Good morning. Our target was an IS30 family transposase from Lactobacillales, possibly just one domain of it; transposases are enzymes that move stretches of DNA.

Target sequence: MDQRCPDVLSREEFGHWELDLVIGKKTKGEPCLITLVERKTRKFLTKKTWKWDADSIVKSVKKVILKEGQACFKTLTTDNGSEFSKLSQLEYALKDLEVFFAHA

The site was a face of strands and loops. Val22, Leu33 and Phe44 made a greasy middle, Pro31 and Trp50 lay to one side, and charge was scattered around them: Lys25, Lys26, Arg42, Lys47 and Lys48 were positive, Asp20 and Glu30 negative.

The binder was a minibinder of 73 residues, touching the target through two helices.

Starting binder: SEERKERIFSLFDFLQKLNDEASKKKGVDAKEQKRLLKELMDFMEEQIKKYGKSLSKEELKKLAKEFVKKKYQ

Here is the predicted structure of the unmutated complex.
């Protein structure tokens, strides 16, 4: 768990992730890949998701965070897509995580 | 269909690993890595649509490797 968080970076500098989707077929409900890119290190994580919808996406993001270690995630930033509409639930479920919705 | 979704879904781990390995060898940044992963995903959906069940999973993996090789030269 601690090996996933670079100890050499200050706590303030690490843990800020950009969340996005890679979609093969651009149809709602289709399988997709969630991508997470850490802002400072550019660490690239993916998680396959059976359905392109808000419920499935929030579940998949939670799984990635728990697998990598909750301490590695301070913020998630994503766009205003409807598929991300339930991500704020993670702030409720996971201590000290903040979710931000940015405009491209 | 459900079967088509299962075929592409079962390939995702292979595709992301293939893309990650190729991206590290070429030294591309995360933005370019994500763009190329999308191109690979689009290509694979097209192959599954075009050939249906006539291509095995291993044949689809071979096509993916050839696609990535051409994209990275």

In helix 1, the binder's Phe9 and Phe12 covered Pro31 and Lys48, and its Asp13 paired with Lys48. In helix 2, its Leu37 and Met41 sat on Val22 and Leu33, while its Lys34 paired with Asp20. Nothing here was measured in a laboratory: structures and outcomes alike were computed. Each step changed three binder residues in the template, our best design so far.

## Step 1

The mutations were I8N, M41N and E45T. Predicted affinity fell sharply, and the template stayed. Binder Ile8 had rested on target Pro31, and Met41 on Val22, Gly24 and Leu33; Glu45 had touched Gly24. The model could no longer place the binder with confidence. Polar asparagine probably suited the greasy patch under position 41 poorly.

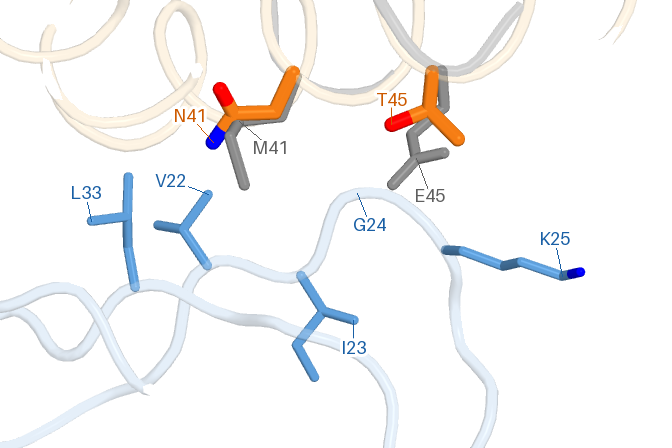
M41N and E45T laid onto the earlier pose, near target Val22, Gly24 and Leu33; old side chains gray, new ones orange, target residues blue. Dashes in these pictures mark polar contacts in a single prediction; the text goes by what most predictions agree on, which may be fewer bonds.

## Step 2

Next came L37K, K38N and E45D. The trio was far less likely to bind, by the model, so the template held. Binder Leu37 had covered target Val22 and Leu33, and the Lys38 side chain had hydrogen-bonded to the backbone of Ile23. No reliable placement survived. A likely reason is that L37K put a charge against greasy residues.

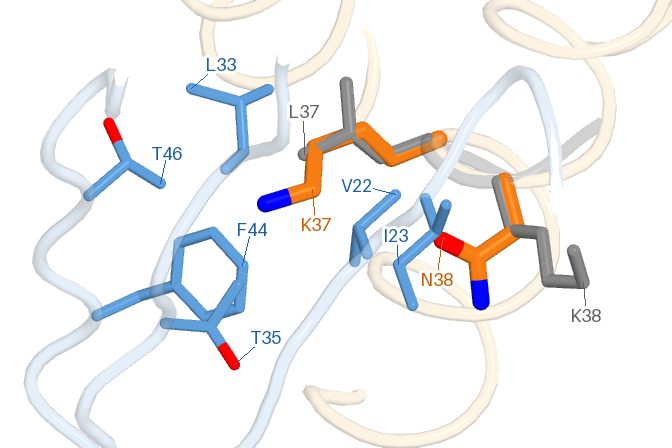
L37K and K38N laid onto the earlier pose, near target Val22, Ile23 and Leu33.

## Step 3

Here we had F12M, Q16I and Q33R. The modelled interaction got stronger, and all three mutations entered the template. Binder Met12 kept every contact of Phe12: Pro31, Cys32, Leu33 and Lys48 on the target. Gln16 had hydrogen-bonded to Thr46; Ile16 instead lay against Thr46 and Leu33, a greasy match that may have helped. Arg33 stayed on Phe44, as Gln33 had. The trio cannot be split, so none takes sole credit.

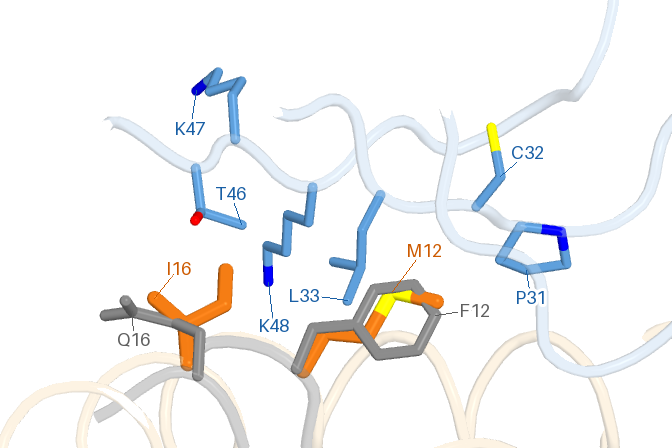
F12M and Q16I, near target Pro31, Leu33, Thr46 and Lys48.

## Step 4

We then tried I16R, K34R and D42E. Predicted affinity dropped a long way, and the template was kept. Binder Ile16 had touched target Leu33 and Thr46, Lys34 had paired with Asp20, and Asp42 had only brushed Ile23 and Gly24. The new pose was too uncertain to read. K34R kept its positive charge, so charge alone doesn't condemn it; I16R, which put charge beside Leu33, is a likelier suspect.

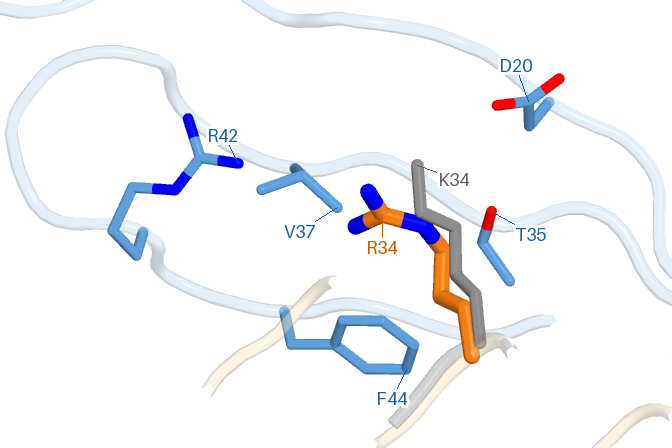
K34R laid onto the earlier pose, near target Asp20, Thr35 and Phe44.

## Step 5

The mutations were R4E, K5R and D13S. The model expected far weaker binding, and the template stood. Binder Arg4 had formed a salt bridge with target Glu30, Lys5 had lain along Glu30, Pro31 and Trp50, and Asp13 had paired with Lys48. Afterward the binder had no dependable position. R4E would set like charges near each other at Glu30, and D13S would give up a charge pair; either could have hurt.

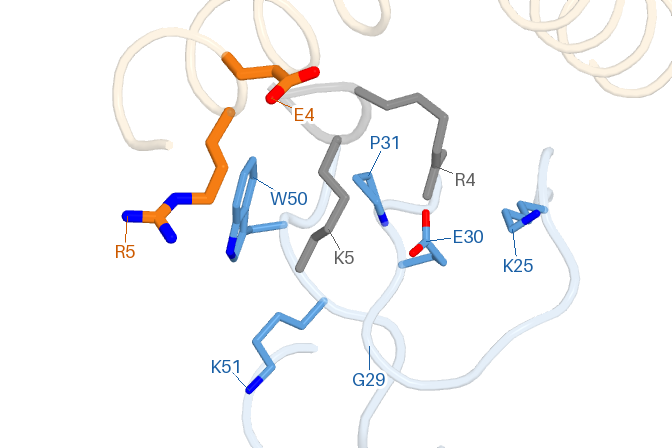
R4E and K5R laid onto the earlier pose, near target Glu30, Pro31 and Trp50.

## Step 6

Now F9L, A30E and M41S. This set was predicted to bind much worse and was dropped. Binder Phe9 had covered target Lys48, Thr49 and Trp50, Ala30 had touched Val37 and Phe44, and Met41 had met Leu33. None of these contacts could be traced with confidence afterward. Leucine lacks the aromatic ring that Phe9 offered Trp50, one plausible cost among three changes.

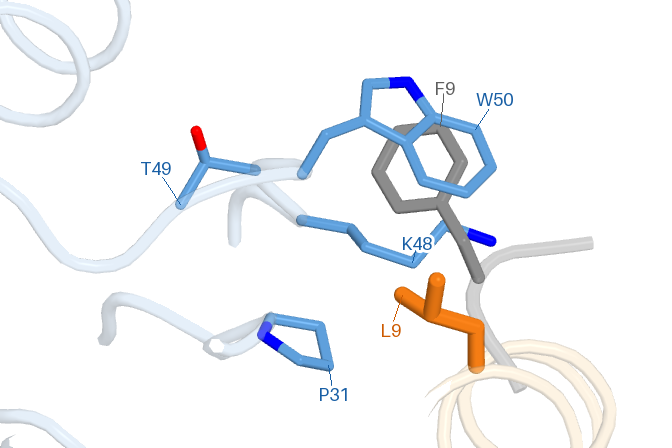
F9L, near target Pro31, Lys48, Thr49 and Trp50.

## Step 7

This step combined I8Y, R33Q and L55I. The modelled interaction got weaker, though not drastically, and the template remained. Binder Tyr8 still met target Pro31, and Gln33 still met Phe44; residue 55, in a loop, touched nothing steadily before or after. The losses were elsewhere: Ala30 came off Phe44, and Leu37 came off Val22. Those lost greasy contacts may explain the fall, but not which mutation caused it.

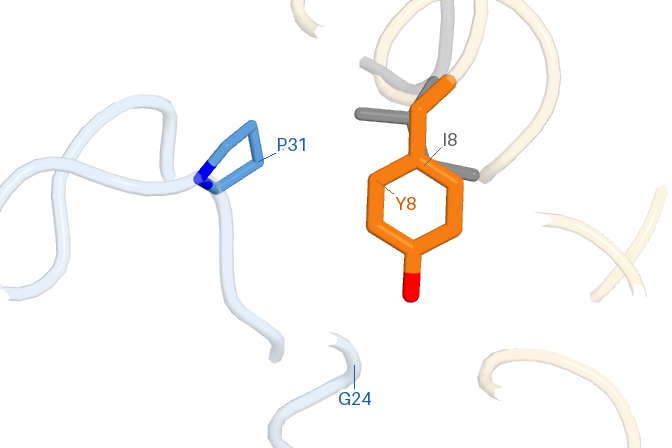
I8Y, near target Gly24 and Pro31.

## Step 8

We made K5L, A30I and L37K. Predicted affinity collapsed, and nothing was carried forward. Binder Lys5 had reached target Glu30, Pro31 and Trp50, Ala30 had fitted against Val37 and Phe44, and Leu37 had covered Val22 and Leu33. The model offered no trustworthy arrangement for the new side chains. L37K again brought charge to a greasy spot, probably a burden.

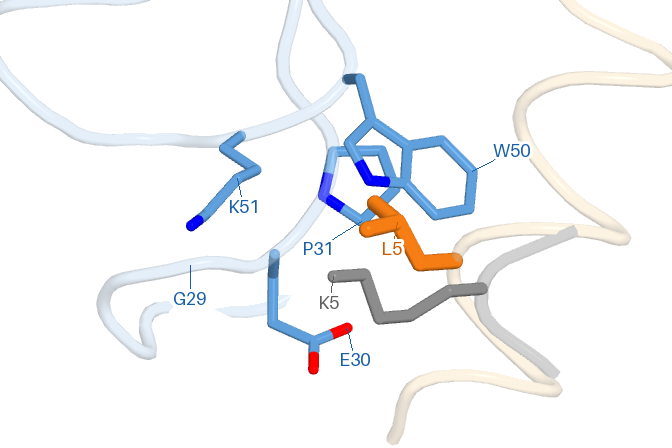
K5L laid onto the earlier pose, near target Glu30, Pro31 and Trp50.

## Step 9

Next were K5W, F9I and R33I. They were predicted to weaken binding severely, so the template carried on. Binder Lys5 and Phe9 had shared target Trp50, and Arg33 had lain on Phe44. The new placement was unclear. An aromatic residue had gone in at position 5 while one was lost at 9; perhaps the two sites are not interchangeable.

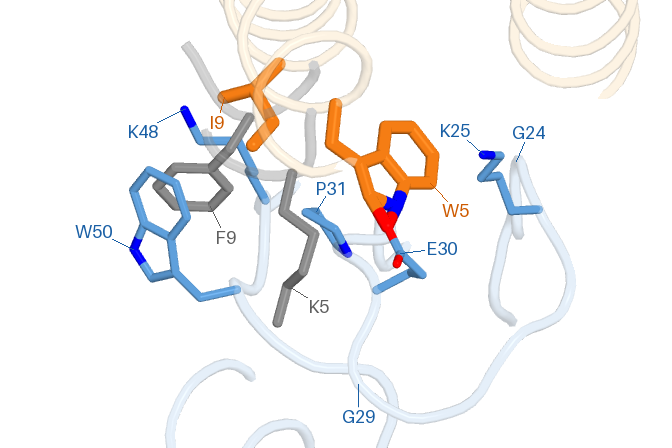
K5W and F9I, near target Glu30, Pro31, Lys48 and Trp50.

## Step 10

The mutations were R4A, E6K and E45M. By the model, this version was less likely to bind, and it was set aside. Binder Ala4 lost the salt bridge Arg4 had made with target Glu30, a natural suspect. Lys6 still lay on Trp50, as Glu6 had, and Met45 found no steady partner. Lys5 also came away from Glu30, and Ala30 from Phe44.

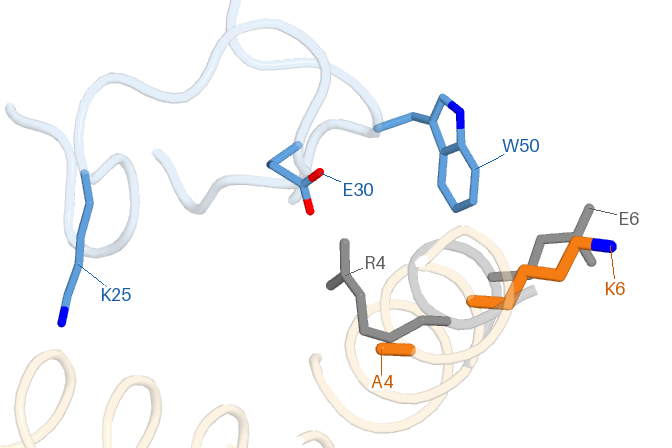
R4A and E6K, near target Lys25, Glu30 and Trp50.

## Step 11

Then came E6K, S23A and K26Y. Predicted affinity rose by a large margin, and all three joined the template. Yet binder Lys6 touched target Trp50 just as Glu6 had, and residues 23 and 26 met nothing steadily before or after. Small gains appeared nearby: Ile16 reached Lys47, Lys34 lay closer on Asp20, and Leu37 met Phe44. These contacts don't really account for so large a rise.

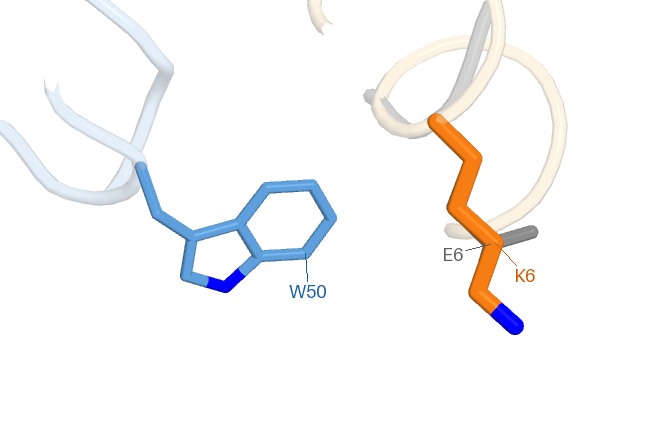
E6K, near target Trp50.

## Step 12

We tested E2L, K34H and L37F. The result was predicted to bind far worse, leaving the template unchanged. Binder Glu2 had merely grazed target Trp50, but Lys34 had paired with Asp20, and Leu37 had covered Val22, Leu33 and Phe44. The model lost its sure footing. Histidine is often uncharged, so K34H may have weakened the pairing with Asp20; L37F, greasy but bulkier, could also have mattered.

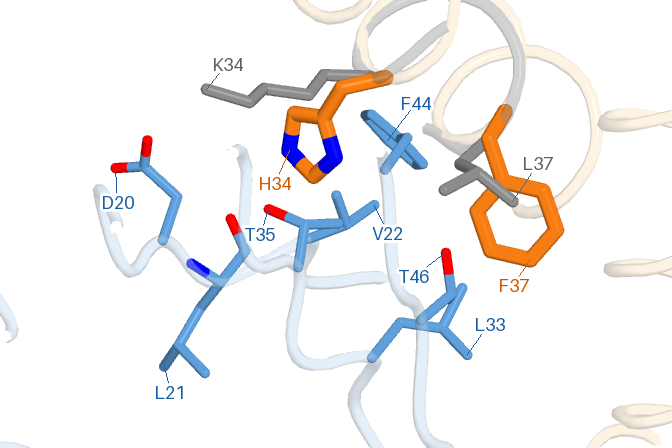
K34H and L37F laid onto the earlier pose, near target Asp20, Val22, Leu33 and Phe44.

## Step 13

This trio was I8Y, M41Q and E45M. The model favored it as the stronger binder, and all three mutations were kept. Binder Tyr8 touched target Pro31, which Ile8 had not been doing steadily in this template. Gln41 stayed on Leu33, and its side chain hydrogen-bonded to the backbone of Val22. Met45 lay on Thr27 and Glu30, where Glu45 had faced Glu30 with like charge; removing that clash of charge probably helped. Asp42 gained contacts at Gly24 and Lys25, though Lys38 lost its hydrogen bond to Ile23.

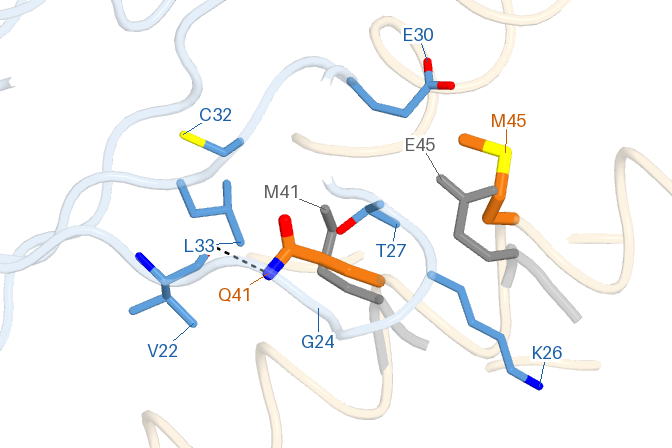
M41Q and E45M, near target Val22, Thr27, Glu30 and Leu33.

## Step 14

The mutations were I16A, A30E and Q41Y. Predicted affinity fell heavily, and the template stayed put. This time the pose was readable. Binder Ala16 only grazed target Thr46, where Ile16 had also covered Leu33 and Lys47. Glu30 of the binder gained a salt bridge with Arg42, but Tyr41 gave up the Val22 hydrogen bond, and Asp42 lost its bonds to the backbone of Lys25 and Lys26. The new charge pair evidently didn't make up for the losses.

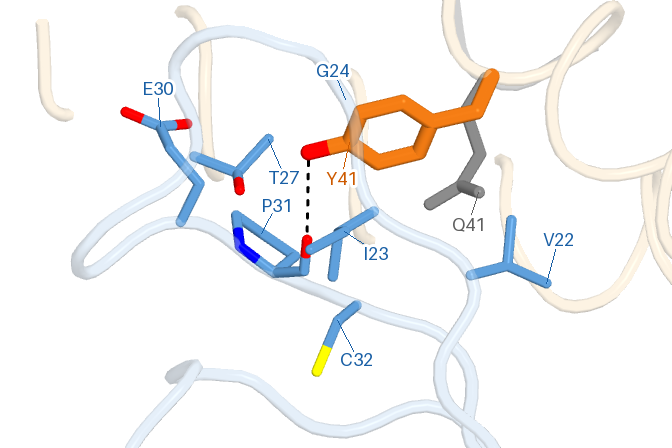
Q41Y, near target Val22, Ile23 and Gly24.

## Step 15

We tried F9L, I16L and R33A. Binding was predicted to weaken greatly, so none was adopted. Binder Phe9 had spanned target Pro31, Lys48, Thr49 and Trp50, Ile16 had covered Leu33, Thr46 and Lys47, and Arg33 had lain on Phe44. No convincing placement came back. I16L kept the greasy character, so greasiness alone may not be enough there; the lost aromatic ring at 9 is another candidate.

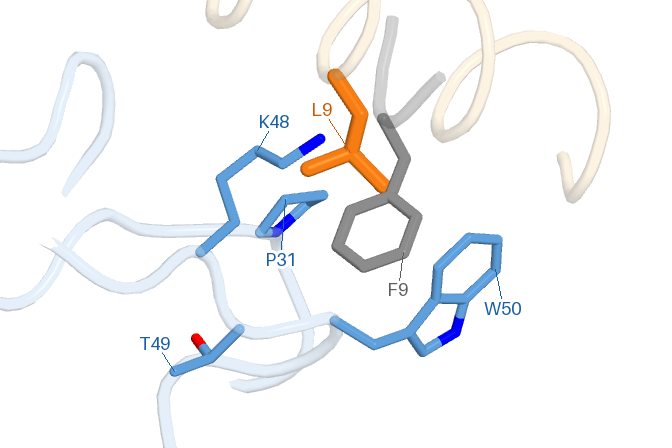
F9L, near target Pro31, Lys48, Thr49 and Trp50.

## Step 16

Next, K5H, M12V and R33A. The modelled interaction became much weaker, and the template survived. Binder Lys5 had lain on target Pro31 and Trp50, Met12 had stretched over Pro31, Cys32, Leu33 and Lys48, and Arg33 had covered Phe44. Their replacements could not be located reliably. Valine is shorter than methionine and probably covers less.

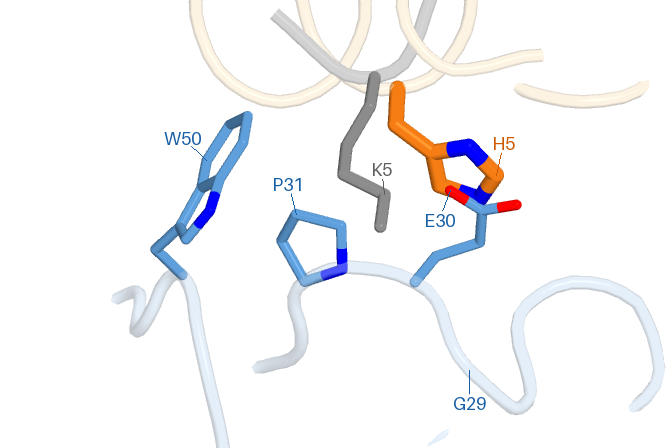
K5H laid onto the earlier pose, near target Glu30, Pro31 and Trp50.

## Step 17

Here came K34F, Q41I and D42Y. The trio was far less likely to bind, by the model, and was discarded. Binder Lys34 had paired with target Asp20, the Gln41 side chain had bonded to the Val22 backbone, and Asp42 had bonded to the backbone of Lys25 and Lys26. The interface could not be modelled with confidence afterward. All three replacements gave up polar groups in use, a reasonable explanation.

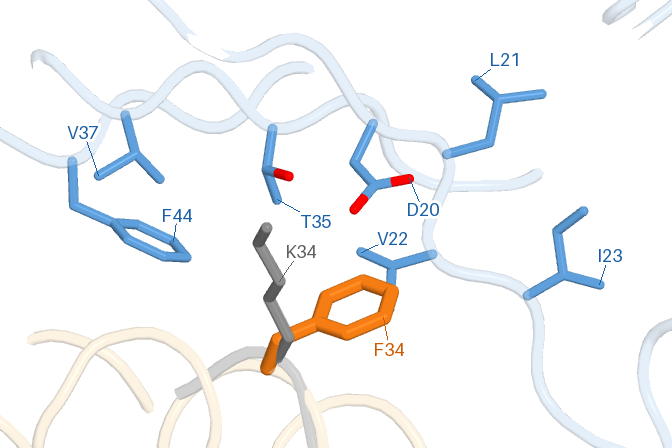
K34F laid onto the earlier pose, near target Asp20, Val22 and Phe44.

## Step 18

The mutations were K38A, D42E and E46Y. Predicted affinity fell, though less steeply, and the template was retained. Binder Ala38 barely met target Val22. Glu42 kept its charge but lost the backbone hydrogen bonds at Lys25 and Lys26, and Tyr46 lost the salt bridge Glu46 had made with Lys26. Losing that charge pair probably contributed.

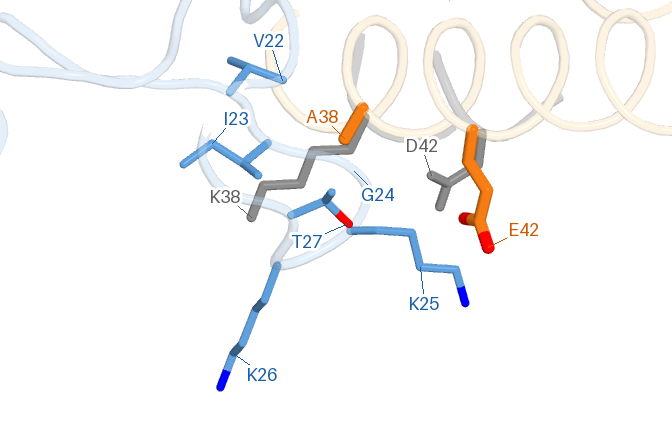
K38A and D42E, near target Val22, Gly24, Lys25 and Lys26.

## Where the design ended

The best design was the template from Step 13, carrying F12M, Q16I, Q33R, E6K, S23A, K26Y, I8Y, M41Q and E45M. It was predicted to bind far better than the start.

Final binder: SEERKKRYFSLMDFLIKLNDEAAKKYGVDAKERKRLLKELQDFMMEQIKKYGKSLSKEELKKLAKEFVKKKYQ

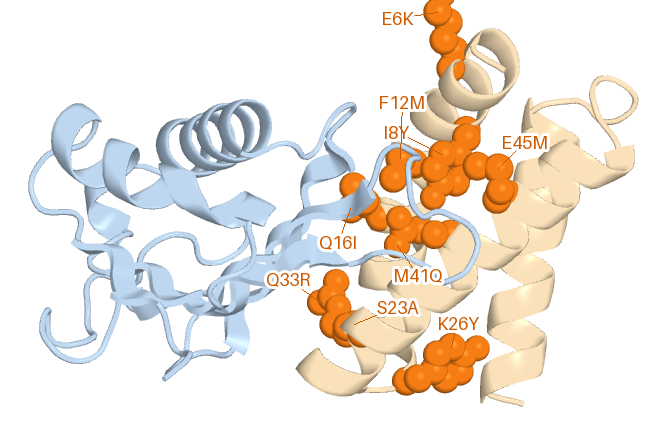
The whole final complex, target pale blue and binder pale orange, with side chains that differ from the start as orange spheres.

## What this target wants

The predictions favor a greasy core with charges matched around it. On helix 1, that meant Phe9 over target Pro31 and Trp50, Met12 over Pro31 and Leu33, and Ile16 over Leu33 and Thr46. On helix 2, it meant Leu37 on Leu33 and Phe44, with small Ala30 beside Val37 and Phe44. Every later change at these five positions came in a trio that fell.

Around that core, the model favored Lys34 facing Asp20, Arg4 facing Glu30, Asp13 facing Lys48 and Glu46 facing Lys26. Gln41 and Asp42 suited exposed backbone at Val22, Lys25 and Lys26. Position 45 did best with methionine, but only in the later template; the same mutation had sat in a losing trio before. I8Y and E6K also appeared on both sides, so context matters.

What to avoid, then, is charge at 16 or 37, like charge near Glu30, and trading away a polar partner already in use. Because mutations always came in threes, these remain leanings, best checked one mutation at a time.